Student: The target is an HNH endonuclease from Hyphomicrobiales, possibly just one domain of it: MNTETRRIYTLILFHRQGGQCCYCRRFMTISYEPRERRRPQAATLEHLRRRADGGKDHRDNFAVACKKCNDSRGRHDWLFYASLKRDEF

The starting design is a minibinder of 94 residues: NLKPKDLKELAEVALFMFALKQGRIEDPKVVKKKVKNYKKELAKILKHAKKDLKVSKASLKKLSEAVKKIMEGGGNIDEKMKNFIALFKKAVAQ

This is the structural model for those sequences.
Amino acid sequence: MNTETRRIYTLILFHRQGGQCCYCRRFMTISYEPRERRRPQAATLEHLRRRADGGKDHRDNFAVACKKCNDSRGRHDWLFYASLKRDEF
Amino acid sequence: NLKPKDLKELAEVALFMFALKQGRIEDPKVVKKKVKNYKKELAKILKHAKKDLKVSKASLKKLSEAVKKIMEGGGNIDEKMKNFIALFKKAVAQ
């Protein structure tokens, strides 16, 4: 999926999620500048089912997560990771 | 590949962000009327969208940047919204 399409879905899902990470629910930022995209609160487009697990580039398989959660999820299944983050709160 | 439904949702994001940002600097009654008028214009554009619509990468880039500029606020927010609508019309391929 190209960068431009990813940006559109990120904007749509960011708005749908009230600007909040799908995992930790903290508010996120959106920027197209590389330095700002590295920040822990930066919004990233998340595959719920990973591509390695057969996940597709469909809007139904997307959510927006902050970079901190995206980086820390690693290889975890998204439902499992979401339950871990829910228990932290 | 984006579908007309996706473009409709993007337009709704732009309208919401316009209302939020412009509402901080202009009379709510005036802003509400502008939102209604912009919403009608966007709906008219979408009415002509083809089911097999294909939006170029260049158009998608311009659309995302236009929405981002509205989200940032500041400057002339009306002009930012008018610019988004012009790009939206072009992307739907009138």

How does it sit on the target?

Tutor: Every structure and effect described here is computed, not measured. The binder lays its helices 1 and 3 against a helix near the target's N terminus. On helix 1, D6 hydrogen bonds to target Y9 and forms a salt bridge with target R59, while E9 pairs with target R16 and R59. Binder L2, L10, V67 and M71 cover a largely hydrophobic strip that includes target I8, Y9, L11 and F14, and binder V13 and F16 rest on target H15. From helix 3, K57 and L60 meet target E4, and K68 lies against target loop residues I30 and Y32.

Student: What do K3E and L60K do in round 1?

Tutor: Predicted binding is improved, and this becomes the parent sequence, the design that further substitutions build on. Binder K60 keeps the leucine's contact with target E4 and adds a hydrogen bond to target T5, while binder S64 gains contact with target R7. Lysine plausibly suits this polar, acidic spot. Binder position 3, in a loop, has no steady contact before or after, but its contribution cannot be separated out.

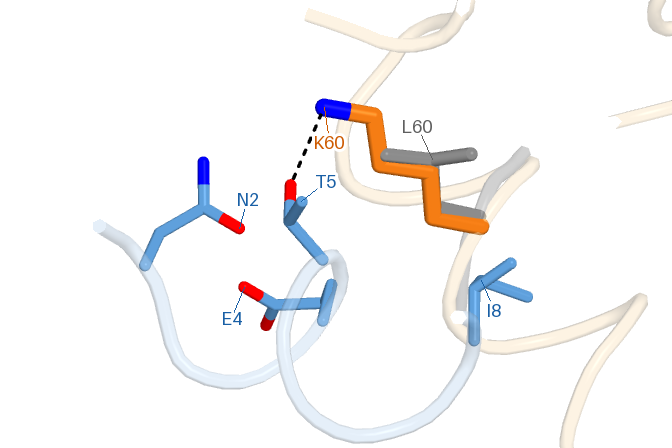
L60K beside target N2, E4, T5 and I8, with the old side chain gray, the new one orange and target residues blue. Throughout, dashed lines are the polar contacts of just the one model drawn; the text follows the consensus of the predictions, so the two can differ.

Student: Round 2 combines L10W with K68V. What happens?

Tutor: Predicted binding is greatly reduced, and the binder can no longer be placed with confidence. Its L10 sits against target I8 and L11, where tryptophan may be too bulky. Valine at binder position 68 may also cover less of target I30 and Y32. Either could be responsible.

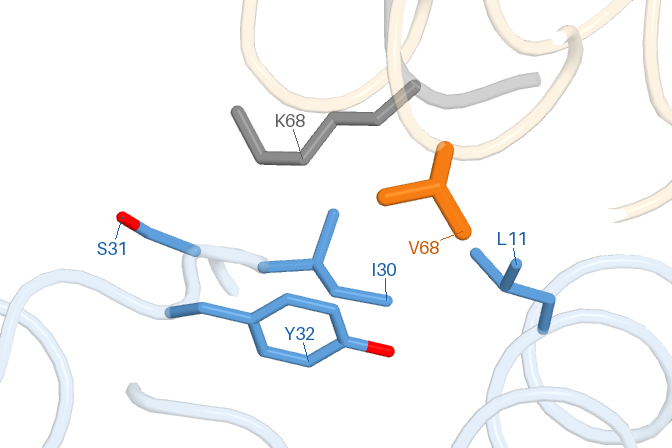
K68V with target L11, I30, S31 and Y32.

Student: And K61R with E65W, in round 3?

Tutor: Predicted binding is essentially unchanged, so neither is kept. On helix 3, K61 only grazes target E4 and R7, and arginine there sits near the like charge of R7. Binder W65 rests on target Y32 as the glutamate does, and binder S64 gains a backbone hydrogen bond to that tyrosine. The effects may be small, or they may cancel.

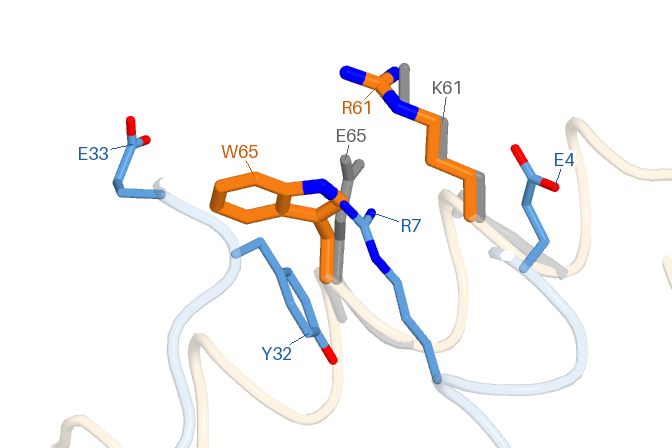
E65W and K61R near target E4, R7, Y32 and E33.

Student: How does round 4 go, with L10E and K68R?

Tutor: Predicted binding is sharply reduced, with no reliable pose to inspect. A likely cost is putting a charge at binder position 10, against the hydrophobic target residues I8 and L11. Arginine could also fit target I30 and Y32 differently from lysine, so the cause remains open.

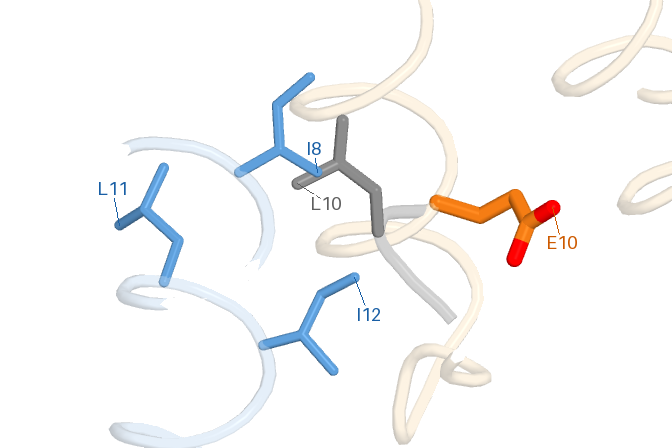
L10E with target I8, L11 and I12.

Student: Round 5 makes a single substitution, D6Q. What follows?

Tutor: Predicted binding is greatly reduced. In the parent sequence, D6 rests on target Y9, hydrogen bonds to it and pairs with target R59. Glutamine is longer and neutral, so it presumably gives up the salt bridge and strains the fit, although the variant's placement is too uncertain to show this.

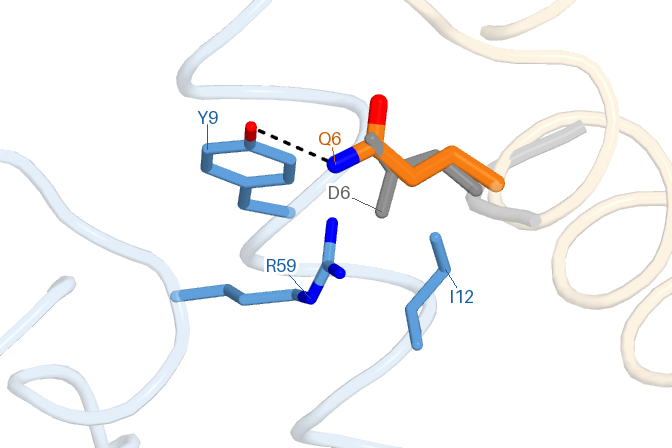
D6Q beside target Y9, I12 and R59.

Student: What about D6M together with K60T in round 6?

Tutor: Again predicted binding is much reduced, and no convincing complex emerges. Methionine cannot reproduce the aspartate's polar links to target Y9 and R59, and threonine may be too short to reach target E4 and T5. Both binder helices may lose a hold at once.

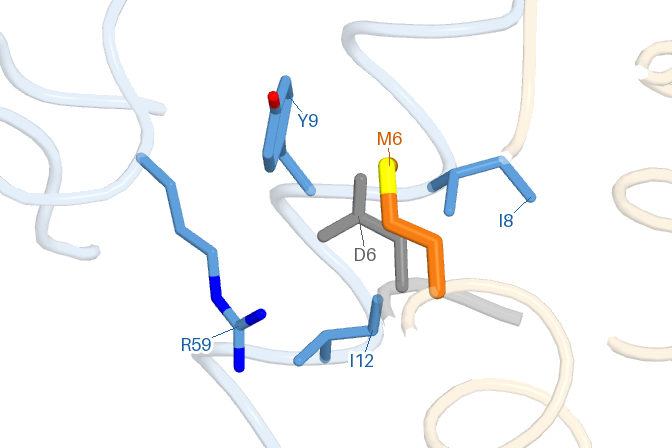
D6M among target I8, Y9, I12 and R59.

Student: Round 7 brings K5L and E65A. How do they fare?

Tutor: They leave predicted binding greatly reduced and the pose uncertain. Binder K5, on helix 1, lies against target R59 despite their like charges, and binder E65 rests on target Y32. Removing a repulsion might seem helpful, but either packing contact could matter. The old contacts don't readily explain so large a loss.

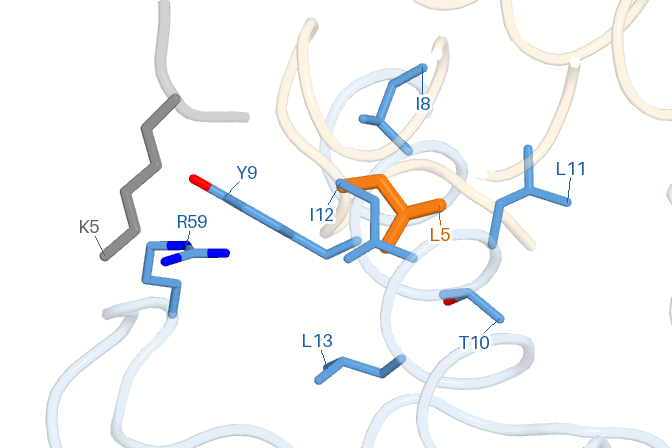
K5L, laid onto the earlier design's pose, with target Y9, I12, R59 and their neighbours.

Student: In round 8, what comes of D6V and K60I?

Tutor: Predicted binding is reduced by a wide margin, without a dependable pose. Both new side chains are branched hydrocarbons, unable to hydrogen bond to target Y9 or T5 or form a salt bridge with target R59. Given round 5, losing binder D6 could be enough, though K60I is not isolated.

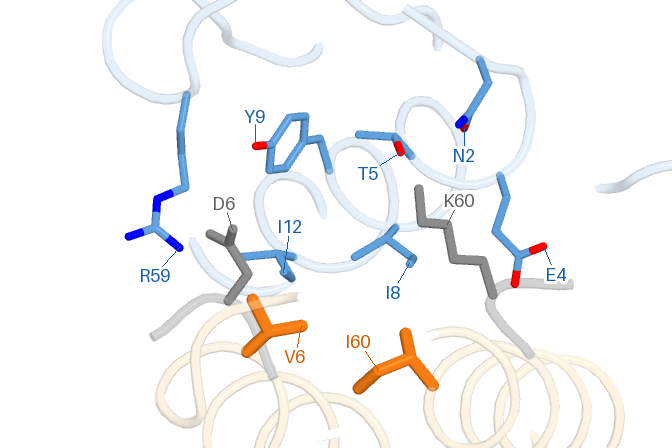
D6V and K60I with target residues including E4, T5, Y9 and R59.

Student: What does E9I do by itself in round 9?

Tutor: Predicted binding is severely reduced. Binder E9 lies across target I12 and forms salt bridges with target R16 and R59. Isoleucine offers a hydrophobic surface but nothing to balance those arginines. With no trustworthy structure for the variant, lost charge pairing is an inference.

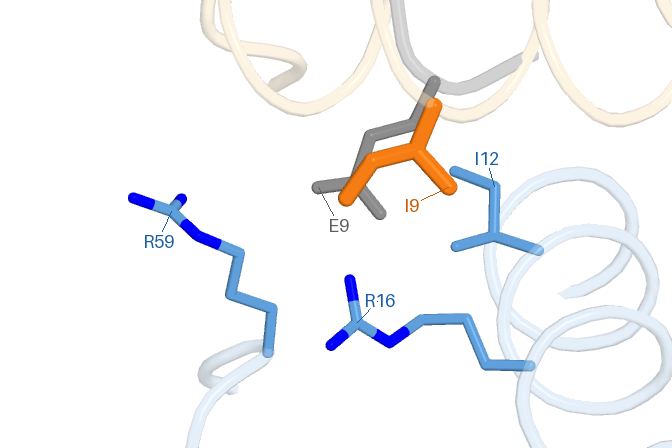
E9I near target I12, R16 and R59.

Student: Round 10 is K68M. What is the result?

Tutor: Predicted binding is improved, and M68 joins the parent sequence. Methionine touches target I30 and Y32 just as lysine does. It is similarly long and flexible but uncharged, which probably suits that nonpolar patch. The gain comes even though binder K57, S64 and M71 lose contact with target E4, R7 and L11, respectively.

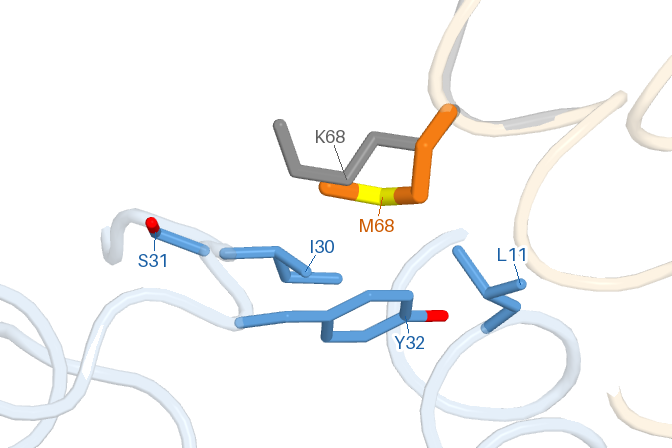
K68M beside target L11, I30, S31 and Y32.

Student: And V13Y with M68V in round 11?

Tutor: Here predicted binding is reduced. Binder Y13 reaches target L11 and F14 as well as H15, while binder V68 keeps target Y32 but loses I30. Binder M71 picks up that isoleucine, and binder S64 and E65 settle against target Y32. Extra contacts need not mean a better fit: the valine may be too short, or the new tyrosine too large.

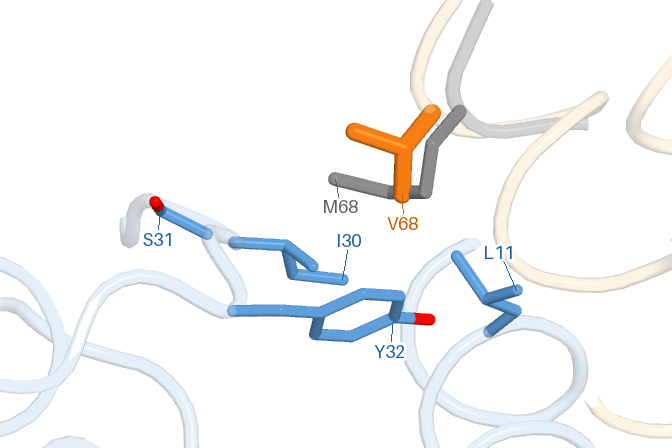
M68V with target L11, I30, S31 and Y32.

Student: Round 12 tries S64L on helix 3. How does it compare?

Tutor: Predicted binding is reduced. The serine only brushes the target, whereas leucine presses on target E4, R7, I8 and Y32. Its neighbours adjust: binder L10 loses target L11, binder K57 moves from target N2 to E4, and binder K60 gains target I8. That suggests the larger side chain disturbs the surrounding fit.

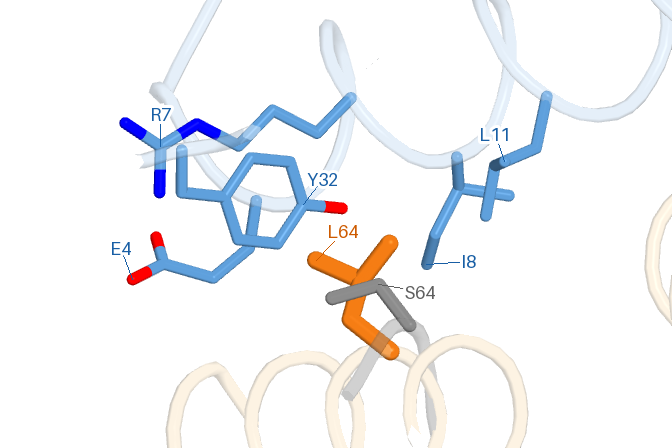
S64L among target E4, R7, I8, L11 and Y32.

Student: What happens with D6S in round 13?

Tutor: Predicted binding is greatly reduced. Binder S6 hydrogen bonds to target R59, but the salt bridge is gone, along with the packing and hydrogen bond to target Y9. Together with D6Q, this suggests that polarity is not enough, and that the site favors aspartate's combination of charge and reach.

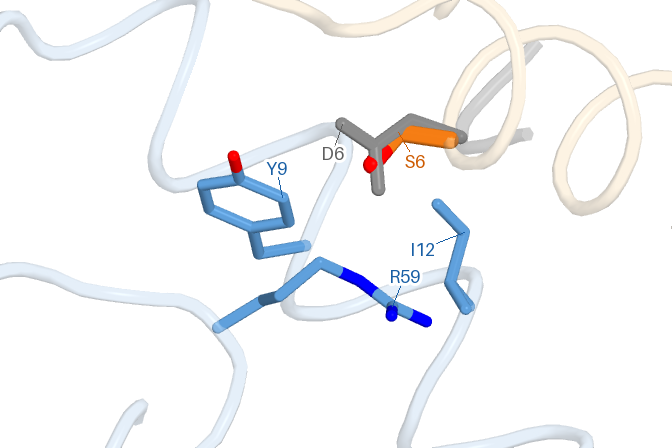
D6S beside target Y9, I12 and R59.

Student: How about V13A in round 14?

Tutor: Predicted binding is about the same, and the parent sequence keeps valine. Alanine still touches target H15, while binder L10 gains target I12 and binder K57 regains target E4. Valine's extra bulk seems dispensable here.

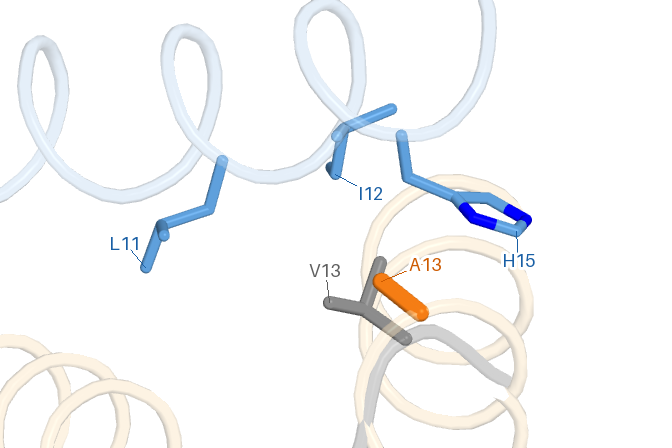
V13A with target L11, I12 and H15.

Student: Round 15 pairs V13I with M68K. What is their effect?

Tutor: Predicted binding is strongly reduced. Binder I13 touches target I12 as well as H15, binder K68 spans target I30, S31 and Y32, and binder E65 gains a salt bridge with target R7. However, binder D6 loses its hold on target Y9. Undoing round 10 probably costs something, and isoleucine may shift helix 1, but their shares are unknown.

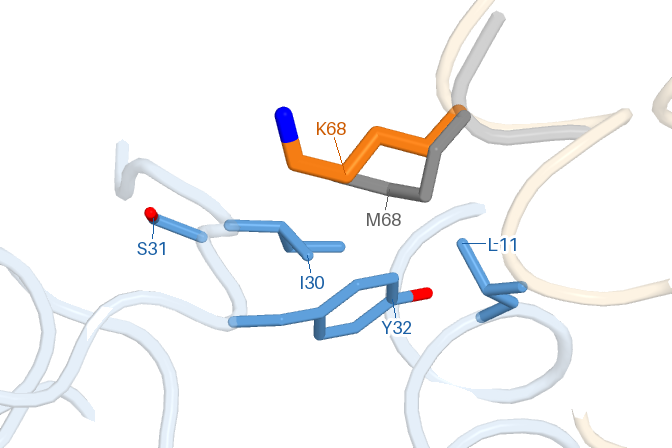
M68K near target L11, I30, S31 and Y32.

Student: What do S64A and L87A give in round 16?

Tutor: They give reduced predicted binding. Like serine, binder A64 only skims target R7, I8, L11 and Y32, and position 87 on binder helix 4 has no lasting target contact either way. Binder L10 even gains target I12, so the contacts don't explain the loss. Trimming L87 might loosen the binder's own fold.

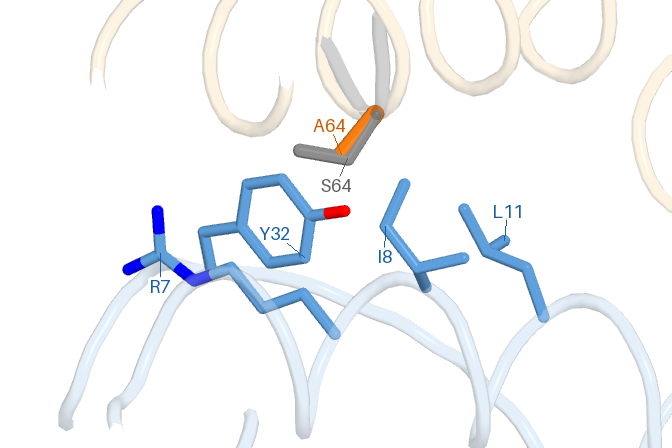
S64A with target R7, I8, L11 and Y32.

Student: And E9D with L20K in round 17?

Tutor: Predicted binding is improved, and both enter the parent sequence. Binder D9 keeps the glutamate's contact with target I12 and its salt bridges with target R16 and R59. Position 20, farther along binder helix 1, makes no steady contact as leucine or lysine. A shorter acid may pay less for being held still, or lysine may suit the binder's surface, but the contacts cannot settle which matters.

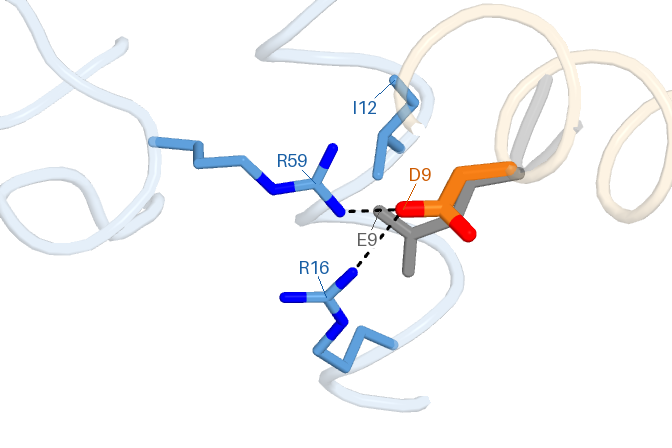
E9D beside target I12, R16 and R59.

Student: Which design is best overall?

Tutor: The one from round 17, whose predicted binding is greatly improved over the start and whose interface is modelled with confidence. It carries K3E, E9D, L20K, L60K and K68M: NLEPKDLKDLAEVALFMFAKKQGRIEDPKVVKKKVKNYKKELAKILKHAKKDLKVSKASKKKLSEAVMKIMEGGGNIDEKMKNFIALFKKAVAQ

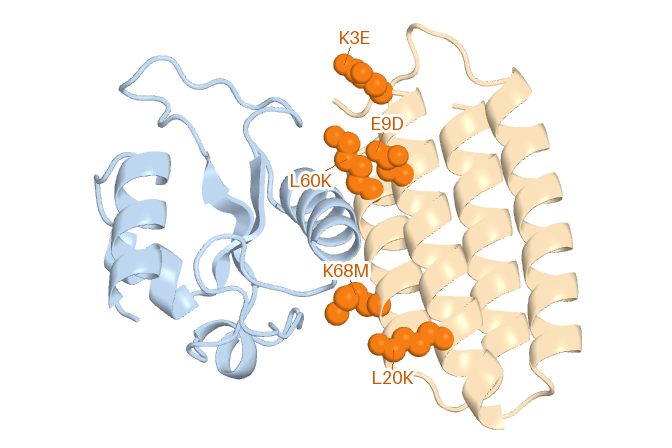
The whole final complex, with the target pale blue, the binder pale orange and side chains that differ from the start as orange spheres.

Student: So what does this target want from a binder?

Tutor: The predictions favor acids on binder helix 1: aspartate at position 6 for target Y9 and R59, and aspartate or glutamate at position 9 for target R16 and R59. Beside them, binder L2, L10 and V67 cover the strip of target I8, Y9 and L11. Binder F16 and V13 meet target H15, with alanine also tolerated at 13.

On helix 3, they favor methionine at position 68 against target I30 and Y32, the only gain traced to a single substitution. They also favor keeping the small serine at 64 and probably lysine at 60, near target E4 and T5.

The clearest things to avoid are removing the charge at binder position 6 or 9 and adding bulk at 64. Tryptophan or glutamate at 10, larger residues at 13, and K5L with E65A also accompany reduced predicted binding, though that evidence comes only from paired substitutions.